The target is a regulatory protein from Enterobacterales, possibly a single domain of it: MKRETQKEHNGSFAPDSKEPVINRIFKLVDRYRSRNEAAKAWGININTLQNYYKRKDLSPVPRKTLLEKIAQCEGVSLEWLQTGEGKNQK

The starting binder is a nanobody, numbered sequentially along its chain: QVQLQESGGGLVQPGGSLRLSCAASGSIAGAGLVGWYRQAPGKQREPVAISSSDGETDYAEPVKGRFTISRDNAQNKVYLQMNSLKPEDTAVYYCWLDFQEYDSESWGQGTQVTVSS

In silico complex, binder last:
Amino acid sequence: MKRETQKEHNGSFAPDSKEPVINRIFKLVDRYRSRNEAAKAWGININTLQNYYKRKDLSPVPRKTLLEKIAQCEGVSLEWLQTGEGKNQK
Amino acid sequence: QVQLQESGGGLVQPGGSLRLSCAASGSIAGAGLVGWYRQAPGKQREPVAISSSDGETDYAEPVKGRFTISRDNAQNKVYLQMNSLKPEDTAVYYCWLDFQEYDSESWGQGTQVTVSS
Repeated sequence: MKRETQKEHNGSFAPDSKEPVINRIFKLVDRYRSRNEAAKAWGININTLQNYYKRKDLSPVPRKTLLEKIAQCEGVSLEWLQTGEGKNQK
Repeated sequence: QVQLQESGGGLVQPGGSLRLSCAASGSIAGAGLVGWYRQAPGKQREPVAISSSDGETDYAEPVKGRFTISRDNAQNKVYLQMNSLKPEDTAVYYCWLDFQEYDSESWGQGTQVTVSS
């Protein structure tokens, strides 16, 4: 007999392999005055970022090309951005 | 502002299915996001399913594999197919659209879904 376990964990800034990638993205956004300024700094459409923000509680996973652009602009590793593991700088 | 009217709610036994419909008073073709939220008694309104105009769909973890959102831009309707319903799905379900402009979102008045034996 199979038993399903539902897990919800919110709030901590410590790296957590179960934390959604979108949460790490919005931690990086918090370094800016607004989502608009983050999008400008990353060279991405503000509507793309706003739409992810409105869906963030559903844990969307952006395409790899977007993650690569954010990681490059922020100086974090793609591995850290995708999984919360590895180096988050350089 | 686009007006939204939900229908298709009701009382259903566990394991049953319902299809919610949302009729919009105007075009939904320009909506960047369409979605369904729900609010159970004593809880905050939470997203259930959201579809983006670029074809991405996202679901809350408890409903993945059971619920399917779709939209029909020609008829200005949004749907939520709900299968394998559980008592935990009992809530008021709200249709939601976002046209990607600040302050351009629209909400329906809600339809009650009750899952009880």

Every structure and binding outcome described here comes from computation, and none has been measured.

The first variant carries D58->Y in the binder's CDR2, which our model estimates greatly diminishes binding. In the starting design, our initial reference, D58 forms a salt bridge with the target's R55 and packs against its L58 and P60. With tyrosine, the binder cannot be placed reliably. The ring removes a charge and adds considerable bulk, and this variant cannot tell us which matters more.

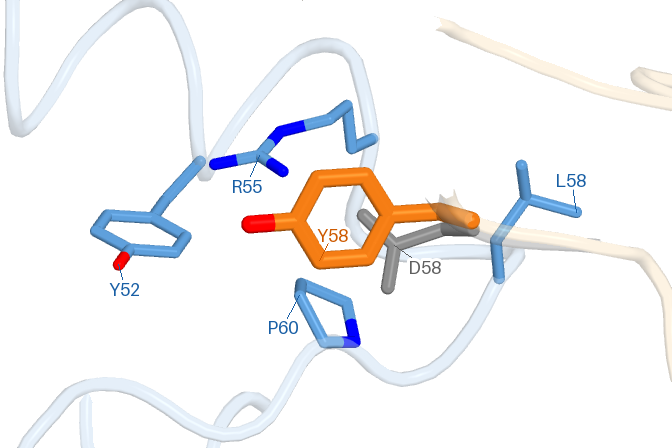
D58->Y laid onto the earlier design's pose, with the old side chain in gray, the new one in orange and target residues Y52, R55, L58 and P60 in blue. Here and below, any dashes link polar atoms that lie close in one sampled model; the text follows the consensus of the predictions, so the two can differ.

Predicted binding after L33->F, in CDR1, is much weaker. The leucine rests against the target's N51, K54 and R55, all on a helix, whereas the phenylalanine variant has no dependable pose. Both side chains are hydrophobic, so I suspect the larger, rigid ring is the wrong shape.

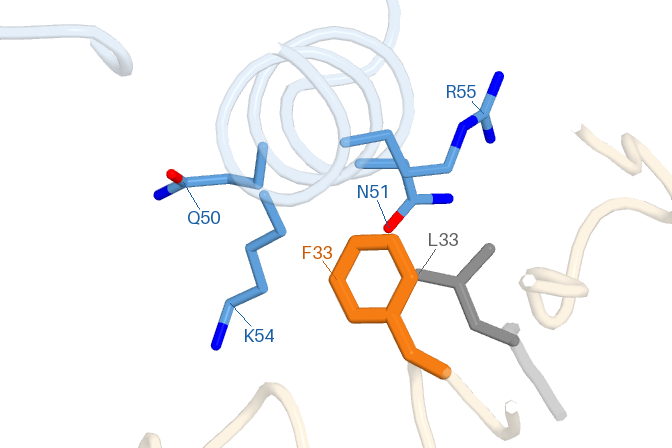
L33->F with target residues Q50, N51, K54 and R55.

The computed outcome of L33->S is a large loss of binding, again without a trustworthy pose. Serine is presumably too short and polar to replace leucine's packing against the target helix. The starting design remains the reference.

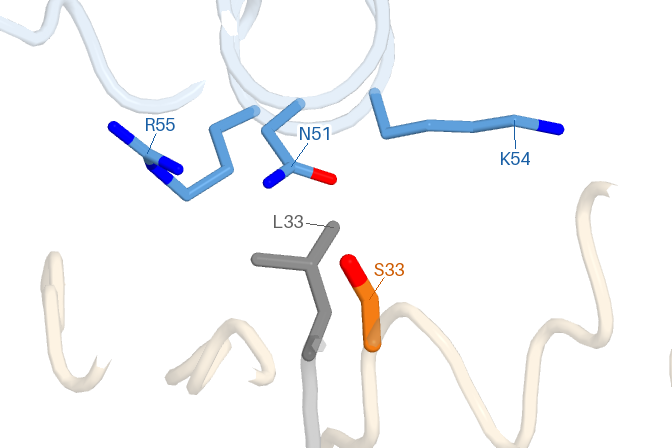
L33->S with target residues N51, K54 and R55.

When you put Q100->N into CDR3, predicted affinity rises. The glutamine packs against the target's N47 and N51. Asparagine, one methylene shorter, keeps the N47 contact and hydrogen-bonds to N51, probably because its amide sits at a better distance. Elsewhere, the binder's S52 gains a hydrogen bond to target R55 and its E56 packs against that arginine, while L33 slips off it. This variant becomes the reference.

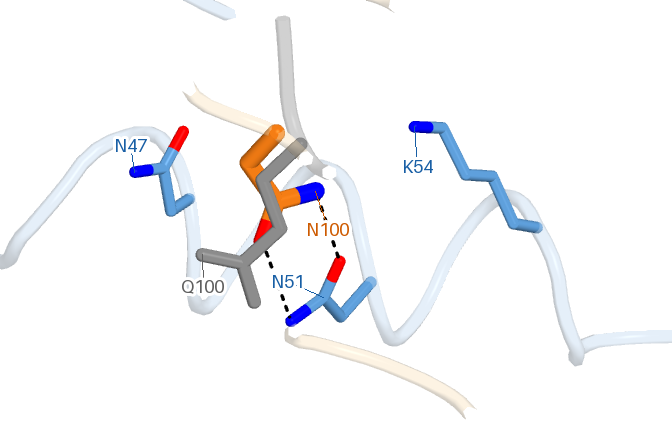
Q100->N with target residues N47, N51 and K54.

Consider G32->D in CDR1, which tends to leave modelled binding alone. The glycine only grazes the target's N51, and aspartate does no more than brush N47 and N51. The binder's S52 hydrogen bond and E56 packing with target R55 drop out at no evident net cost. Position 32 appears peripheral, and we keep the glycine.

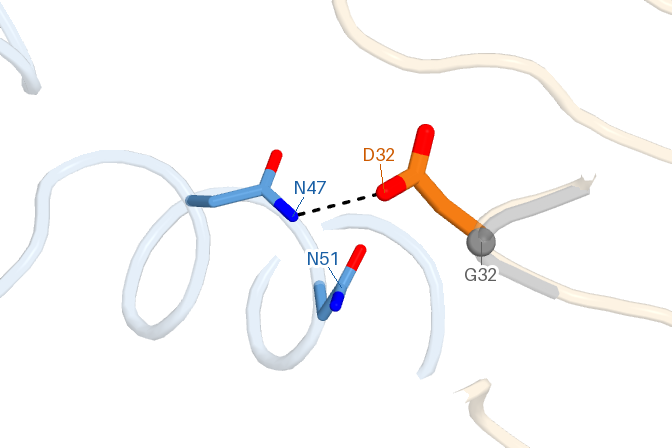
G32->D beside target residues N47 and N51, with the old binder laid onto the new pose.

The sequence containing S52->R, in CDR2, is predicted to bind far more loosely. The reference serine hydrogen-bonds to the target's R55, while the arginine variant yields no credible complex. A long, positive side chain aimed at another arginine would plausibly both crowd and repel it.

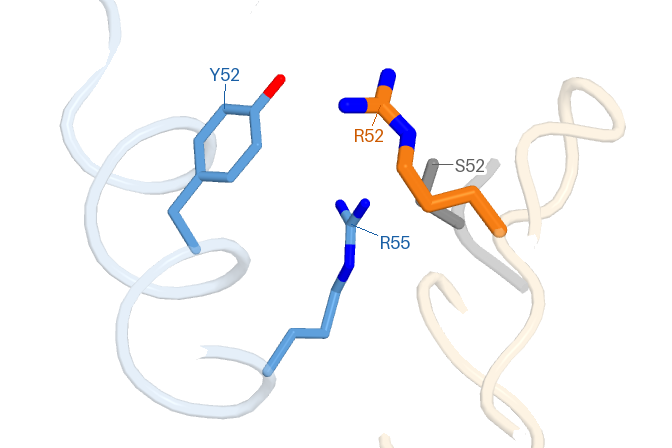
S52->R with target residues Y52 and R55.

Our model estimates that N100->H diminishes binding. Histidine keeps the asparagine's packing on target N47 and its hydrogen bond to N51, and adds packing on N51. The binder's L33 regains target R55, while the S52 hydrogen bond and E56 packing there disappear. These contacts do not clearly explain the loss, though the ring may fit less comfortably than a small amide.

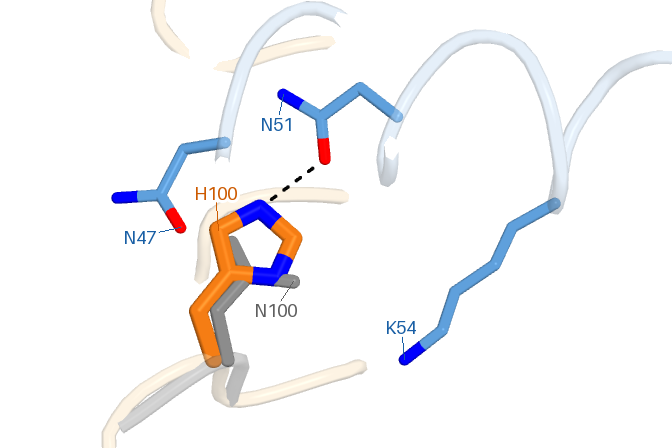
N100->H beside target residues N47, N51 and K54, with the old binder laid onto the new pose.

After I50->Q in CDR2, binding is expected to be much weaker. The isoleucine packs against the target's R55 and L58, and with glutamine no convincing pose emerges. An arginine stem and a leucine offer a greasy surface, which likely suits a branched hydrocarbon better than a flexible amide.

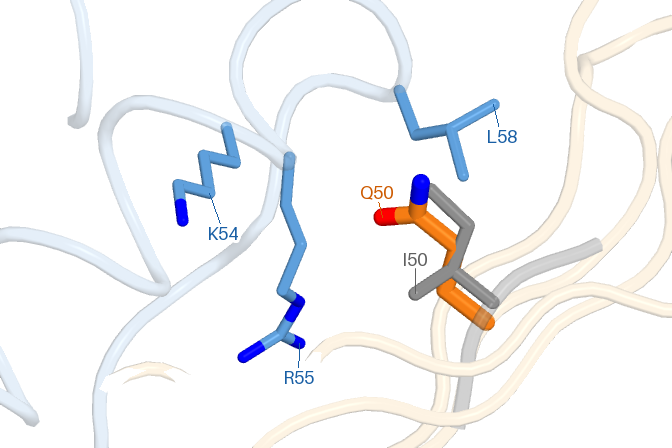
I50->Q with target residues K54, R55 and L58.

The predicted outcome of D103->N, in CDR3, is a gain in binding. The aspartate only skims the target's K54, and the asparagine makes no consistent contact with the target. The binder also loses the S52 hydrogen bond and E56 packing with target R55, so the contacts do not account for the improvement. Removing a charge might affect the loop indirectly, but that is conjecture. The new reference carries Q100->N and D103->N.

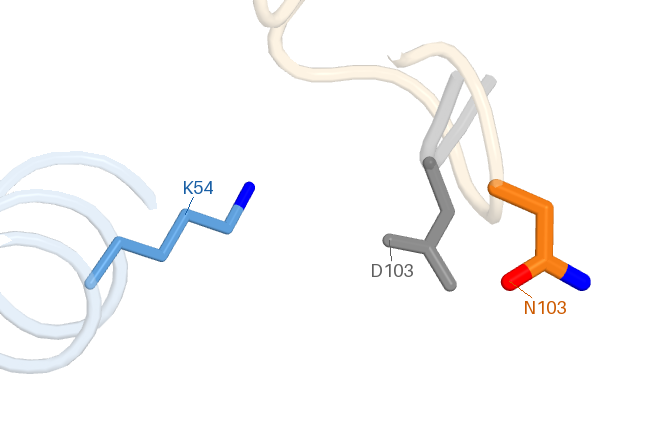
D103->N with target residue K54.

Put E56->K into CDR2 and computed affinity falls sharply. The glutamate forms a salt bridge with the target's R55, and both hydrogen-bonds to and packs against its Y52. With lysine the pose becomes unreliable. Reversing the charge probably turns attraction to R55 into repulsion, and lysine cannot accept a hydrogen bond as the carboxylate can.

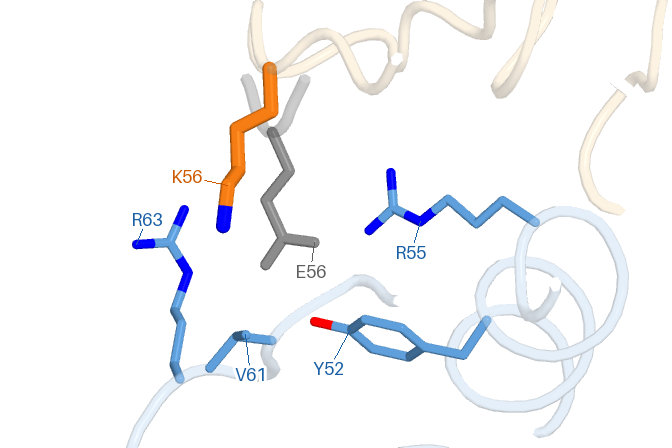
E56->K with target residues Y52, R55, V61 and R63.

Now take L33->S on the current reference, where it tends to worsen predicted binding. This time there is a pose to inspect: leucine packs on the target's N51 and K54, and serine scarcely reaches either. The binder's S52 picks up packing on N51 and a hydrogen bond to R55, and its S53 hydrogen-bonds to N51, while N100 loses target N47. The new contacts apparently cannot make up for the lost packing.

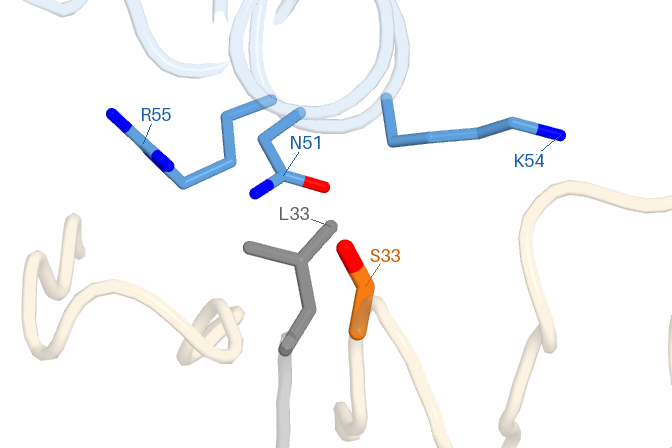
L33->S on the current reference, with target residues N51, K54 and R55.

The sequence with S52->Q is modelled as binding more loosely. In this reference the serine only grazes the target's R55. Glutamine hydrogen-bonds to it, and the binder's L33 packs against it again, so the contacts alone would suggest a gain. Perhaps fitting and ordering a longer side chain costs more than a neutral hydrogen bond returns.

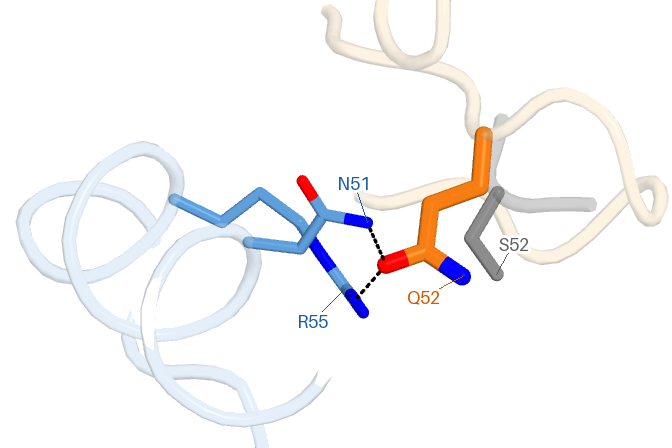
S52->Q with target residues N51 and R55.

By our model's estimate, N100->L greatly diminishes binding. Leucine gives up the asparagine's packing on target N47 and hydrogen bond to N51, and leans on K54 instead. The binder's E105 gains a salt bridge to K54 and its L33 packs on R55, but E56 stops packing on target Y52 and D98 stops packing on K54. Although close to asparagine in size, leucine has no polar group for the target's amides, which may be why the interface rearranges.

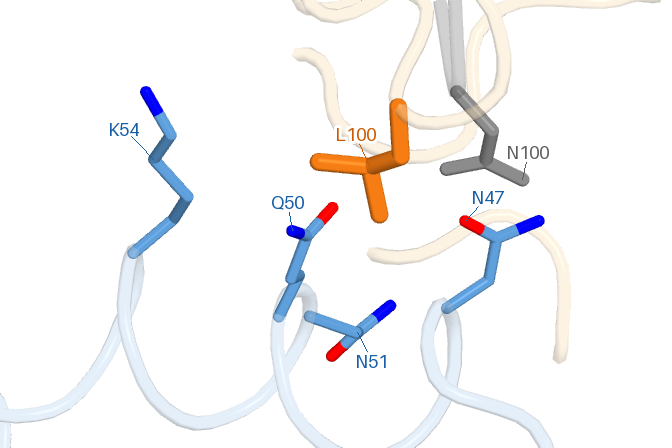
N100->L with target residues N47, Q50, N51 and K54.

Predicted binding after D58->M is much weaker. The aspartate's salt bridge to target R55 and its packing on L58 and P60 give way to a complex that cannot be modelled with confidence. Methionine is flexible and might have suited the leucine and proline, but like tyrosine it is larger than aspartate and offers no short polar partner for R55.

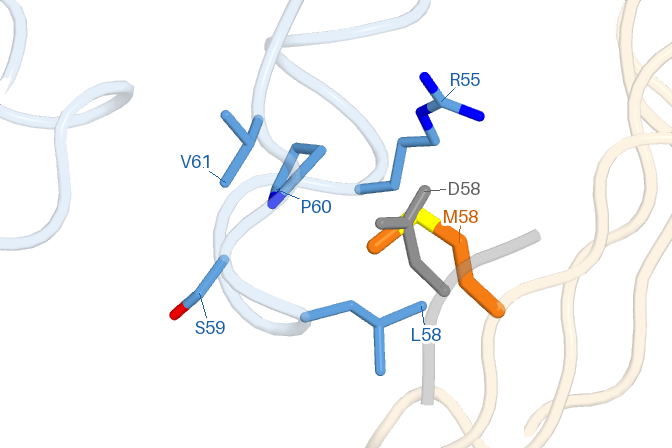
D58->M with target residues R55, L58, S59, P60 and V61.

The computed result of S52->D is a gain in binding. Where serine makes only glancing contact with the target's R55, aspartate forms a salt bridge, and the binder's L33 packs on R55 once more. That packing also returns with glutamine, so the short, negative side chain is the likelier source of the gain, consistent with the losses for glutamine and arginine. S52->D joins Q100->N and D103->N in the reference.

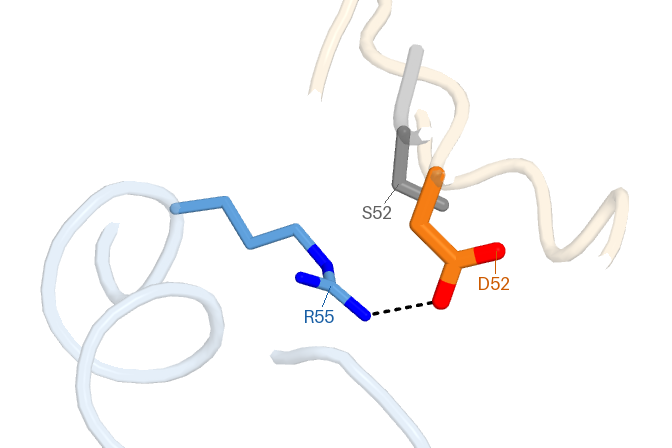
S52->D with target residue R55.

When you put L33->M into this binder, predicted affinity falls. Methionine packs against the same target residues as leucine, N51, K54 and R55, so the contacts give no explanation. Taken with phenylalanine and serine, the result suggests that this site prefers leucine's compact, branched shape.

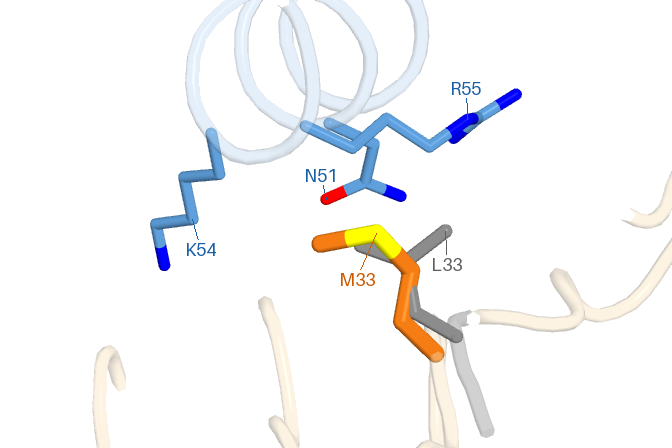
L33->M with target residues N51, K54 and R55.

Consider D58->N, which tends to leave computed binding about where it is. Asparagine preserves the packing on the target's L58 and P60 and exchanges the salt bridge to R55 for a hydrogen bond. Size and polarity thus seem to matter more here than charge, at least with the binder's D52 also beside R55. The reference keeps its aspartate.

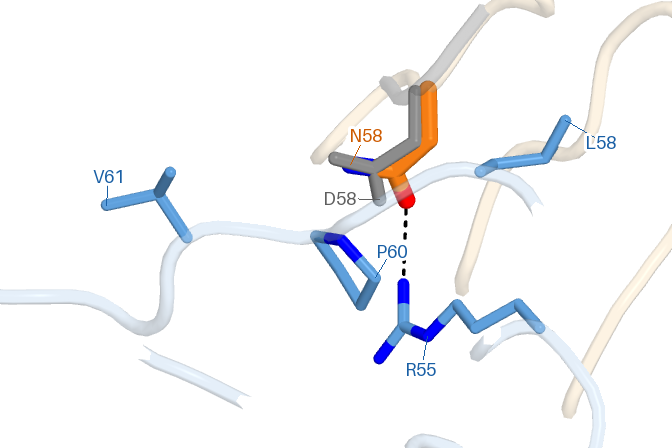
D58->N with target residues R55, L58, P60 and V61.

The best design overall combines S52->D, Q100->N and D103->N. It is predicted to bind far better than the starting nanobody, although confidence in its modelled interface is only moderate.

Its sequence is: QVQLQESGGGLVQPGGSLRLSCAASGSIAGAGLVGWYRQAPGKQREPVAISDSDGETDYAEPVKGRFTISRDNAQNKVYLQMNSLKPEDTAVYYCWLDFNEYNSESWGQGTQVTVSS

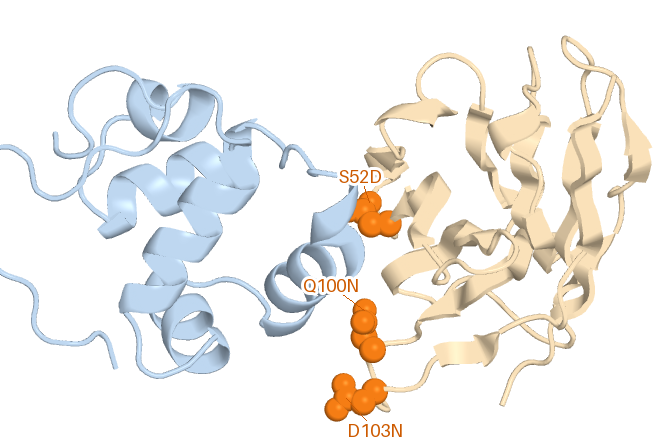
The final complex, with the target in pale blue, the binder in pale orange and the side chains that differ from the start as orange spheres.

The predictions favor a binder organized around the target's R55, with short polar or acidic side chains meeting its charged tip. Aspartate is the best residue tried at binder position 52, and E56 bridges to R55 while also engaging target Y52. Position 58 accepts aspartate or asparagine, either of which reaches R55 while packing on target L58 and P60. Positive charge at 52 or 56 is strongly disfavored, as are the longer glutamine at 52, to a lesser degree, and bulky residues at 58.

Alongside these, the predictions favor branched hydrophobic residues: leucine at binder position 33 against target N51, K54 and R55, and isoleucine at 50 against R55 and L58. Smaller, aromatic or unbranched replacements at 33 all fare worse, as does glutamine at 50. At binder position 100, asparagine suits the target's N47 and N51 better than glutamine, histidine or especially leucine. Asparagine is also preferred to aspartate at 103, for reasons the contacts do not reveal.

The final model is completed by the binder's D98 salt bridge to target K54, framework P47 against target L58, and a backbone hydrogen bond between binder D54 and target R63, though no variant tests those positions. Throughout, the predictions favor side chains of the right length, shape and charge over ones that merely add contacts.